Client: The target is the beta-L-arabinobiosidase HypBA2 from Bifidobacterium longum: TNVDSASKSTTNVAKDADVTGTTYAEKDTNYPAKNAVDGKTVMESFWGTKGSENKTDTLNIKFKDGKQKIDDIRLYFYQSSSSQTISGYAEPANYKLEYQKDDGTWAPIADQVRTPNYAGANYNRIQFTPVETTTIRVTFTPQAGMAVGVKEIEAYNT

The starting antibody Fv, numbered sequentially along each chain, is: VH: QVQLVQSGAEVKKPGASVKVSCKAFGYTFTGHYLHWVRQAPGQGLEWVGWINPYSGDTNYAQKFQGRVTMTRDTSISTAYMELSRLRSDDTAVYYCARVRWGYDAFDIWGQGTMVTVSS VL: DIQMTQSPSSVSASVGDRVTIACRASQSISSYLNWYQQRPGKAPQLLIYAASSLQSGVPSRFSGSGSGTDFTLTINSLQPEDFATYYCQQSYYTPWTFGGGTKLEIK

How does it sit?

Consultant: All structures and binding changes here are predictions, not measurements. I label antibody residues VH or VL; the rest are the target's.

VH D104 and VH R100 form salt bridges with K96 and D111, respectively. VH W101 lies against R114, VH Y54 against Y118, and the VH T30 backbone hydrogen-bonds to N117. VL Y32 covers K96, E98 and P108, while VL Y93 rests on K55 and T56.

Client: Quick check on VH H32Y+Y54N: gain, loss, or wash?

Consultant: A large predicted loss. VH H32 has no stable contact to lose, but VH Y54 gives up the ring that meets Y118. The mutant has no reliable pose, and neither change can be blamed alone.

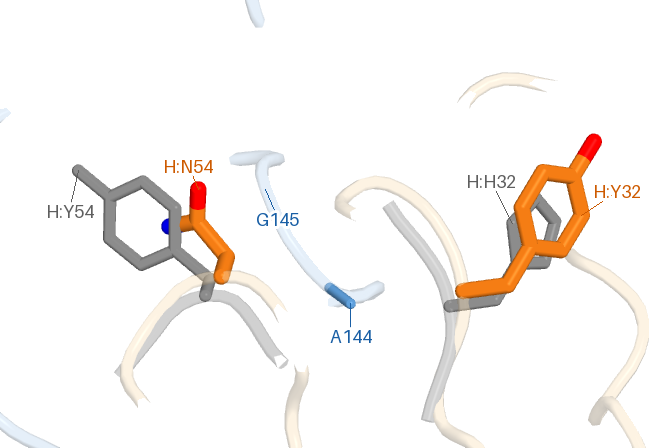
VH H32Y+Y54N near target A144 and G145, with the old binder overlaid on the new pose (old side chains gray, new orange, target blue). The close-ups each come from a single predicted structure, whose polar contacts are dashed; some don't hold up in repeat predictions, and the text doesn't count them.

Client: If the binder carried VH Y54N + VL A50Y, would it bind more strongly?

Consultant: No, it is predicted to weaken greatly. The small VL A50 sits against P108, where tyrosine may be too bulky, though the pose is too uncertain to tell.

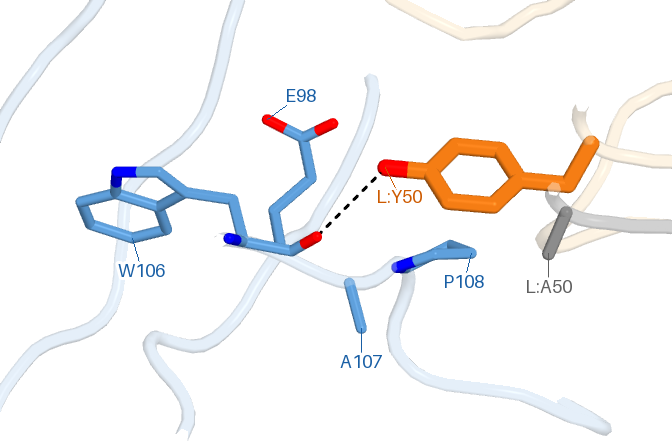
VL A50Y beside target E98, W106 and P108.

Client: True or false: VH Y54N+W101Y changes binding very little.

Consultant: False; predicted binding deteriorates sharply. The aromatic contacts with Y118 and R114 are altered together, plausibly reducing buried surface, and no dependable arrangement emerges.

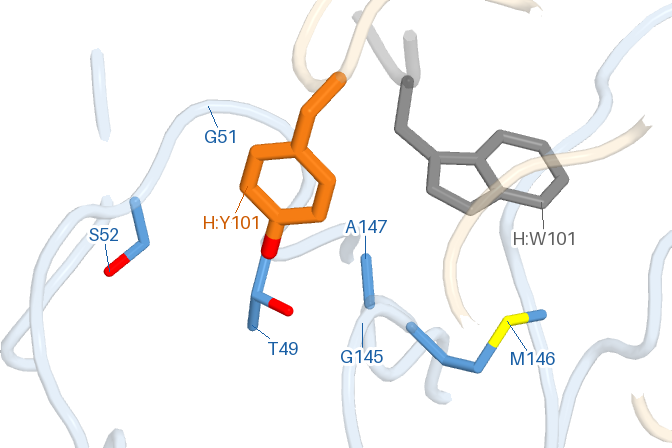
VH W101Y near target T49, S52 and M146, with the old binder overlaid on the new pose.

Client: Is complex formation favoured or disfavoured by VH Y54N + VL S28D?

Consultant: Strongly disfavoured in the model. The ring on Y118 goes again, and a negative charge replaces VL S28, which has no lasting contact. The mutant cannot be placed confidently, leaving the cause unclear.

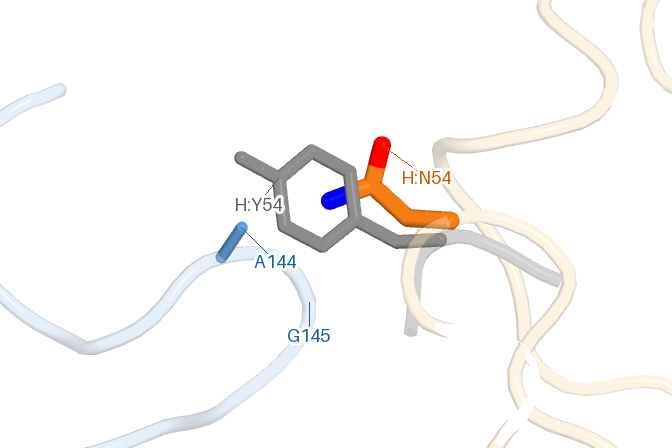
VH Y54N near target A144 and G145, with the old binder overlaid on the new pose.

Client: VH Y54N+D57G: gain, loss, or wash?

Consultant: A predicted gain, making this the best design so far. VH N54 still lies against Y118, VH W101 gains contact with N117, and VL D1 forms a salt bridge with K55. Neither residue at VH 57 holds the target, so glycine may help indirectly, by removing charge or letting CDR-H2 bend to suit the asparagine.

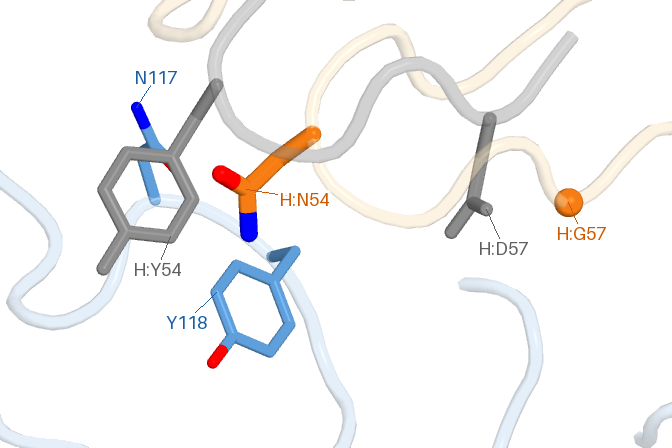
VH Y54N+D57G with target N117 and Y118.

Client: Would adding VH D104E + VL Y92D strengthen binding?

Consultant: No, expect much weaker binding, without a trustworthy pose. Both original residues engage K96. Acids might seem to suit a lysine, but the longer glutamate may misalign the salt bridge, and aspartate removes a ring that lies against K96.

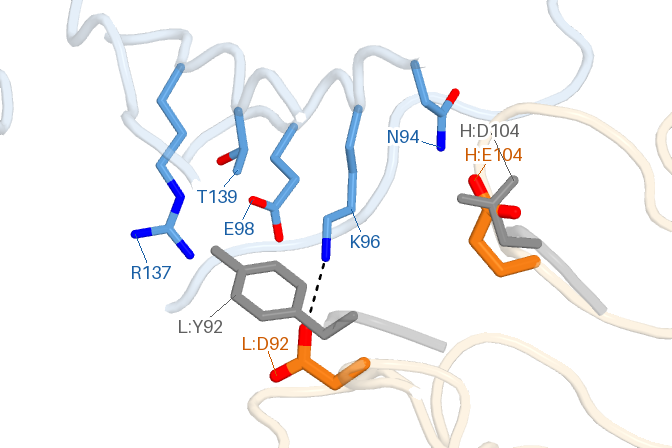
VH D104E + VL Y92D around target N94, K96 and E98.

Client: True or false: VH G57D + VL T94E makes little difference against the best design so far.

Consultant: Probably false; predicted binding appears to deteriorate. VL E94 only grazes K55, as threonine does, so its charge finds no salt bridge. VH W101 gains a hydrogen bond to the N117 backbone, but VL D1 loses K55 and VH Y103 leaves A110.

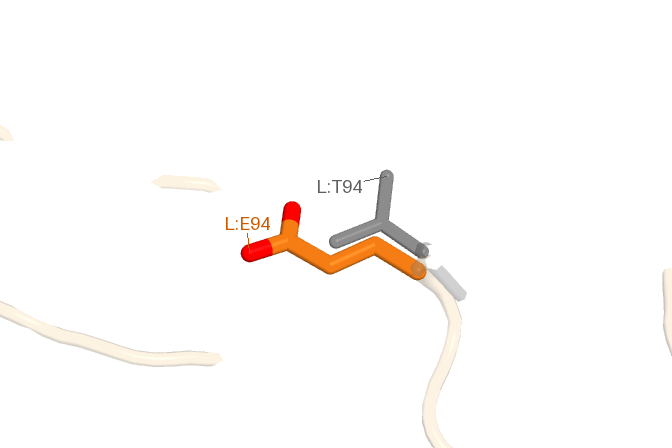
VL T94E, with no target residue close enough to draw.

Client: Does VH G57D + VL Q27E favour or disfavour the complex?

Consultant: It heavily disfavours it, by prediction. Neither position has a steady contact beforehand, and the new pose is uncertain, so contacts don't explain this.

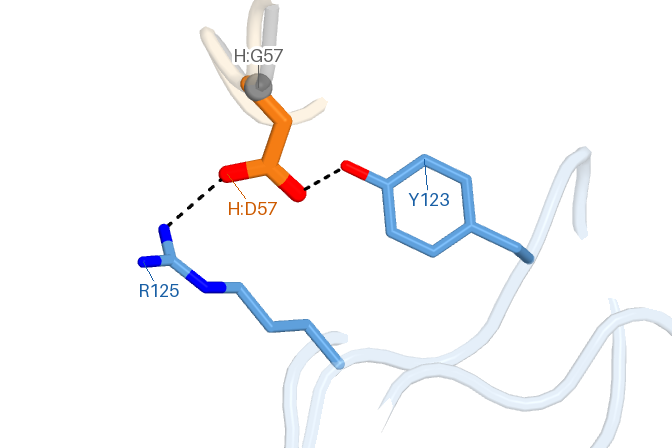
VH G57D near target Y123 and R125, with the old binder overlaid on the new pose.

Client: Gain, loss, or wash for VH G57D + VL Y93W?

Consultant: A large computed loss. VL Y93 only brushes T56 in the best design so far. Without a reliable pose, I can't separate the larger ring's effect from that of the returning aspartate.

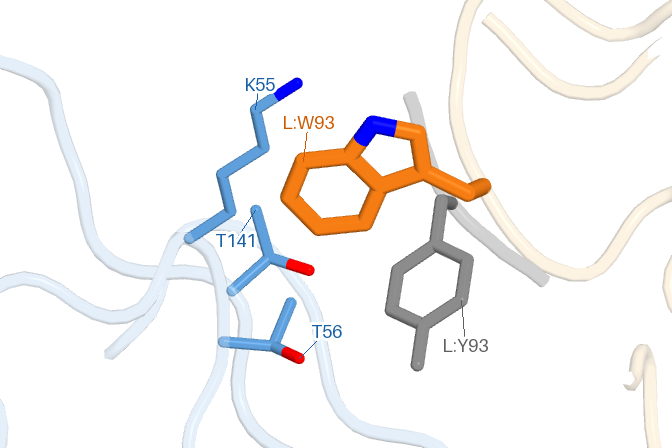
VL Y93W beside target K55, T56 and T141.

Client: With VH R100W + VL Y92W, would binding get stronger?

Consultant: Yes, it is predicted to, and both changes carry forward. VL W92 keeps the K96 contact and spreads onto E98 and T139, suggesting that these strands suit a broader ring. VL Y93 and the VL T94 backbone also engage K55. VH R100 by now only skims D111, and its replacement has no steady partner. Neither change is isolated, though.

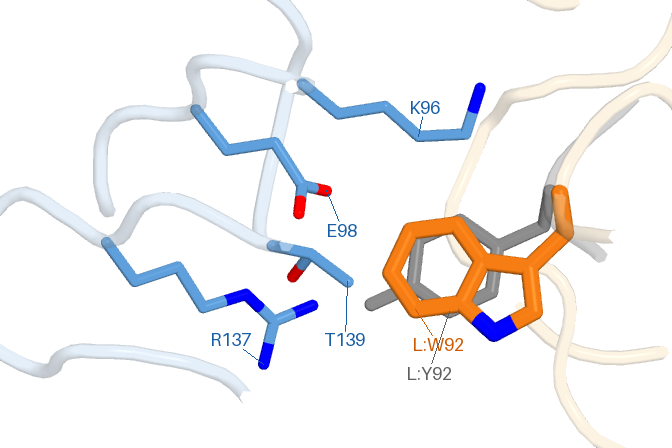
VL Y92W with target K96, E98, R137 and T139.

Client: True or false: VH G57Y+W100R + VL W92Y hardly alters binding.

Consultant: False; modelled binding worsens. This undoes the previous pair, and VL Y92 only grazes the patch tryptophan covers. VH Y57 scarcely reaches A93. Despite a new bond from VH W101 to N117, hydrogen bonds vanish between VH G31 and N117 and between VH D104 and N94.

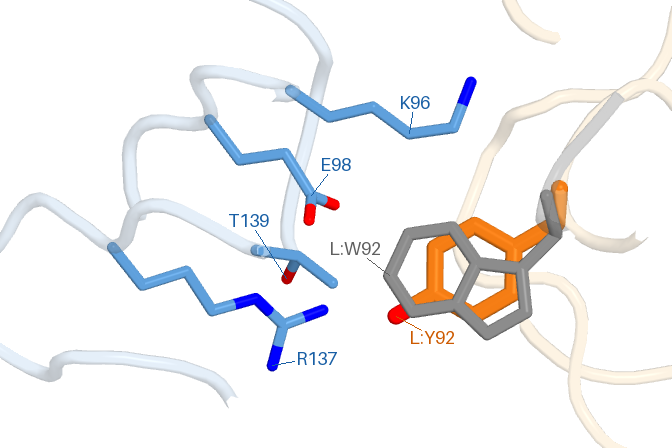
VL W92Y with target K96, E98, R137 and T139.

Client: Is the complex favoured or disfavoured by VH G57N alone?

Consultant: Disfavoured, the prediction says. Asparagine brushes Q143 and VL S30 gains a bond to R137, but hydrogen bonds to N117, N94 and K55 disappear elsewhere. Since even a neutral replacement hurts, glycine's smallness or flexibility probably matters beyond its lack of charge.

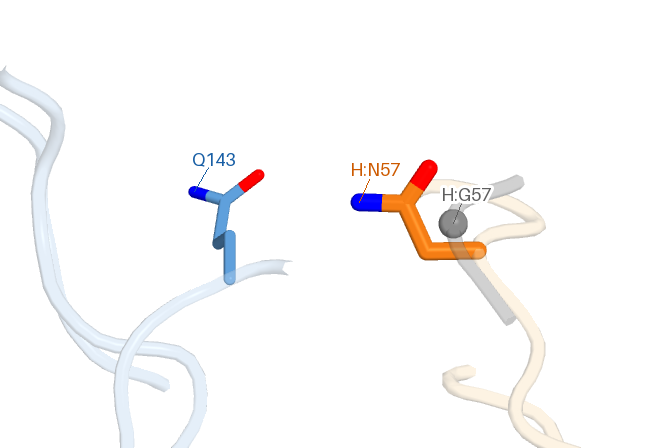
VH G57N beside target Q143.

Client: Quick check on VH Y33M: gain, loss, or wash?

Consultant: Probably a loss, as modelled. Tyrosine hydrogen-bonds to the A93 backbone; methionine lacks the hydroxyl and settles against Y118. Its neighbours gain contacts with Y118, but VH N54 loses its bond there. The gains apparently fail to compensate.

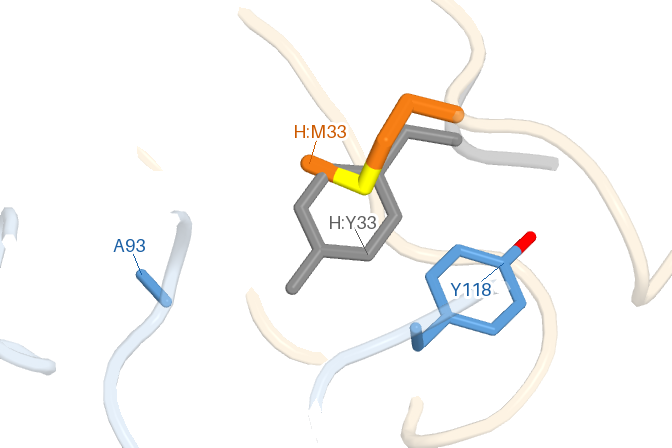
VH Y33M with target A93 and Y118.

Client: Would VH W100Y + VL T94Y tighten binding?

Consultant: No, predicted binding stays about the same, so neither is kept. VH Y100 hydrogen-bonds to the Q112 backbone, and VL Y94 reaches T141 while keeping its backbone bond to K55. Lost contacts may offset this: VH G31 with N117, VH N54 with Y118, and VL Y93 with K55.

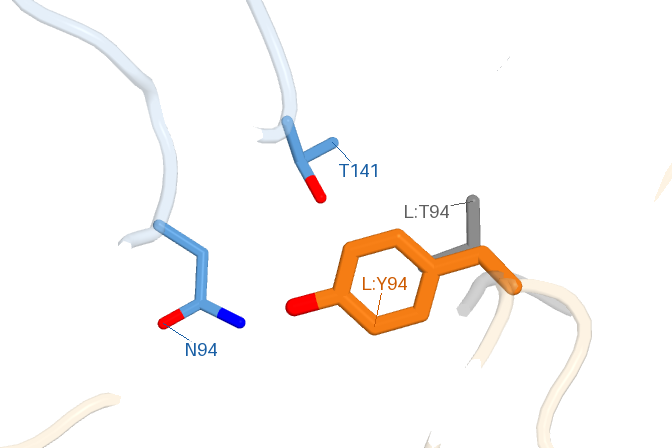
VL T94Y near target N94 and T141.

Client: True or false: VH W101Y+G102S changes binding very little.

Consultant: False; predicted binding improves, and both are kept. VH Y101 retains N117 and adds R114. VH S102 lies against Q112 and hydrogen-bonds to its backbone, where glycine makes only glancing contact. More contacts gather around Y118, although VH N54 loses its bond. Together the changes seem to seat CDR-H3 more closely.

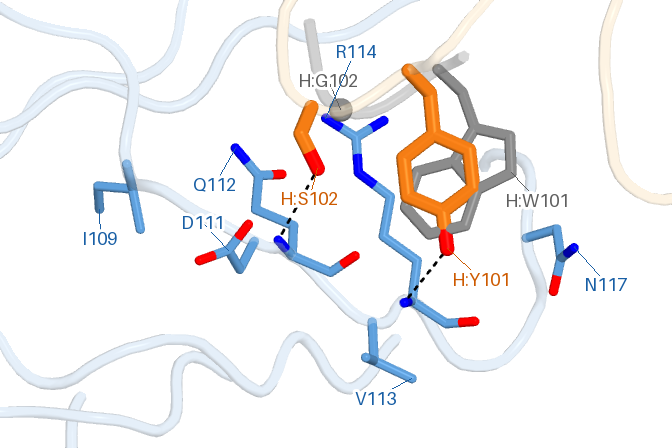
VH W101Y+G102S with target Q112, R114 and N117.

Client: Is complex formation favoured or disfavoured by VH G31S+Y101H?

Consultant: Slightly favoured in the prediction, so both stay. VH S31 preserves the backbone bond to N117. VH H101 lies against N117 and Y118 and bonds through its backbone to R114. VH Y103 trades its A110 contact for hydrogen bonds to the I109 and Q112 backbones, perhaps because the smaller ring nearby lets the loop settle.

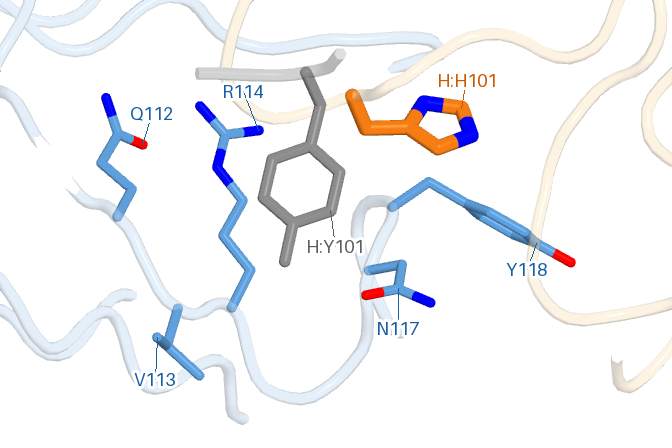
VH Y101H with target R114, N117 and Y118.

Client: Which design is best overall?

Consultant: The one carrying VH G31S+Y54N+D57G+R100W+W101H+G102S + VL Y92W, predicted to bind far better than the start, with a confidently modelled interface: VH: QVQLVQSGAEVKKPGASVKVSCKAFGYTFTSHYLHWVRQAPGQGLEWVGWINPNSGGTNYAQKFQGRVTMTRDTSISTAYMELSRLRSDDTAVYYCARVWHSYDAFDIWGQGTMVTVSS VL: DIQMTQSPSSVSASVGDRVTIACRASQSISSYLNWYQQRPGKAPQLLIYAASSLQSGVPSRFSGSGSGTDFTLTINSLQPEDFATYYCQQSWYTPWTFGGGTKLEIK

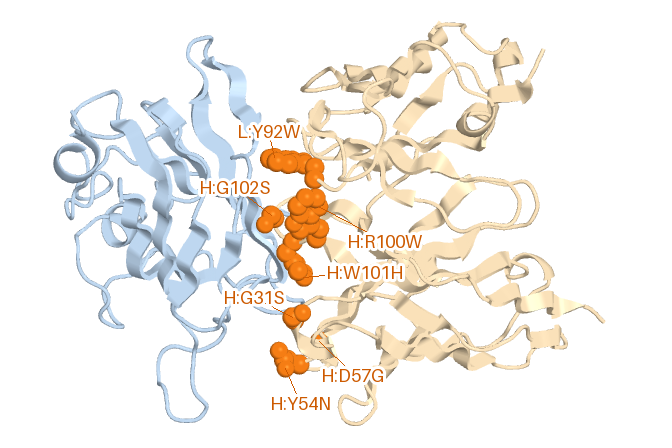
The whole final complex, target pale blue and binder pale orange, with side chains that differ from the start as orange spheres.

Client: What does this target want from a binder?

Consultant: The predictions favour surrounding K96 with a short acid, VH D104, and broad rings, VL Y32 and VL W92, with VL Y93 on K55 and T56. Along the stretch from P108 to Y118, they favour residues that combine close fit with hydrogen bonding, often involving backbone: VH H101, VH S102 and VH Y103. Around Y118 sit VH Y33, VH N52 and VH N54, the last succeeding only alongside glycine at VH 57.

They argue against replacing that glycine, and probably against methionine at VH 33. Every mutant adding an acid to the VL loops, or bulk at VL 50, is also predicted to bind worse, though each carries another change that may share the blame.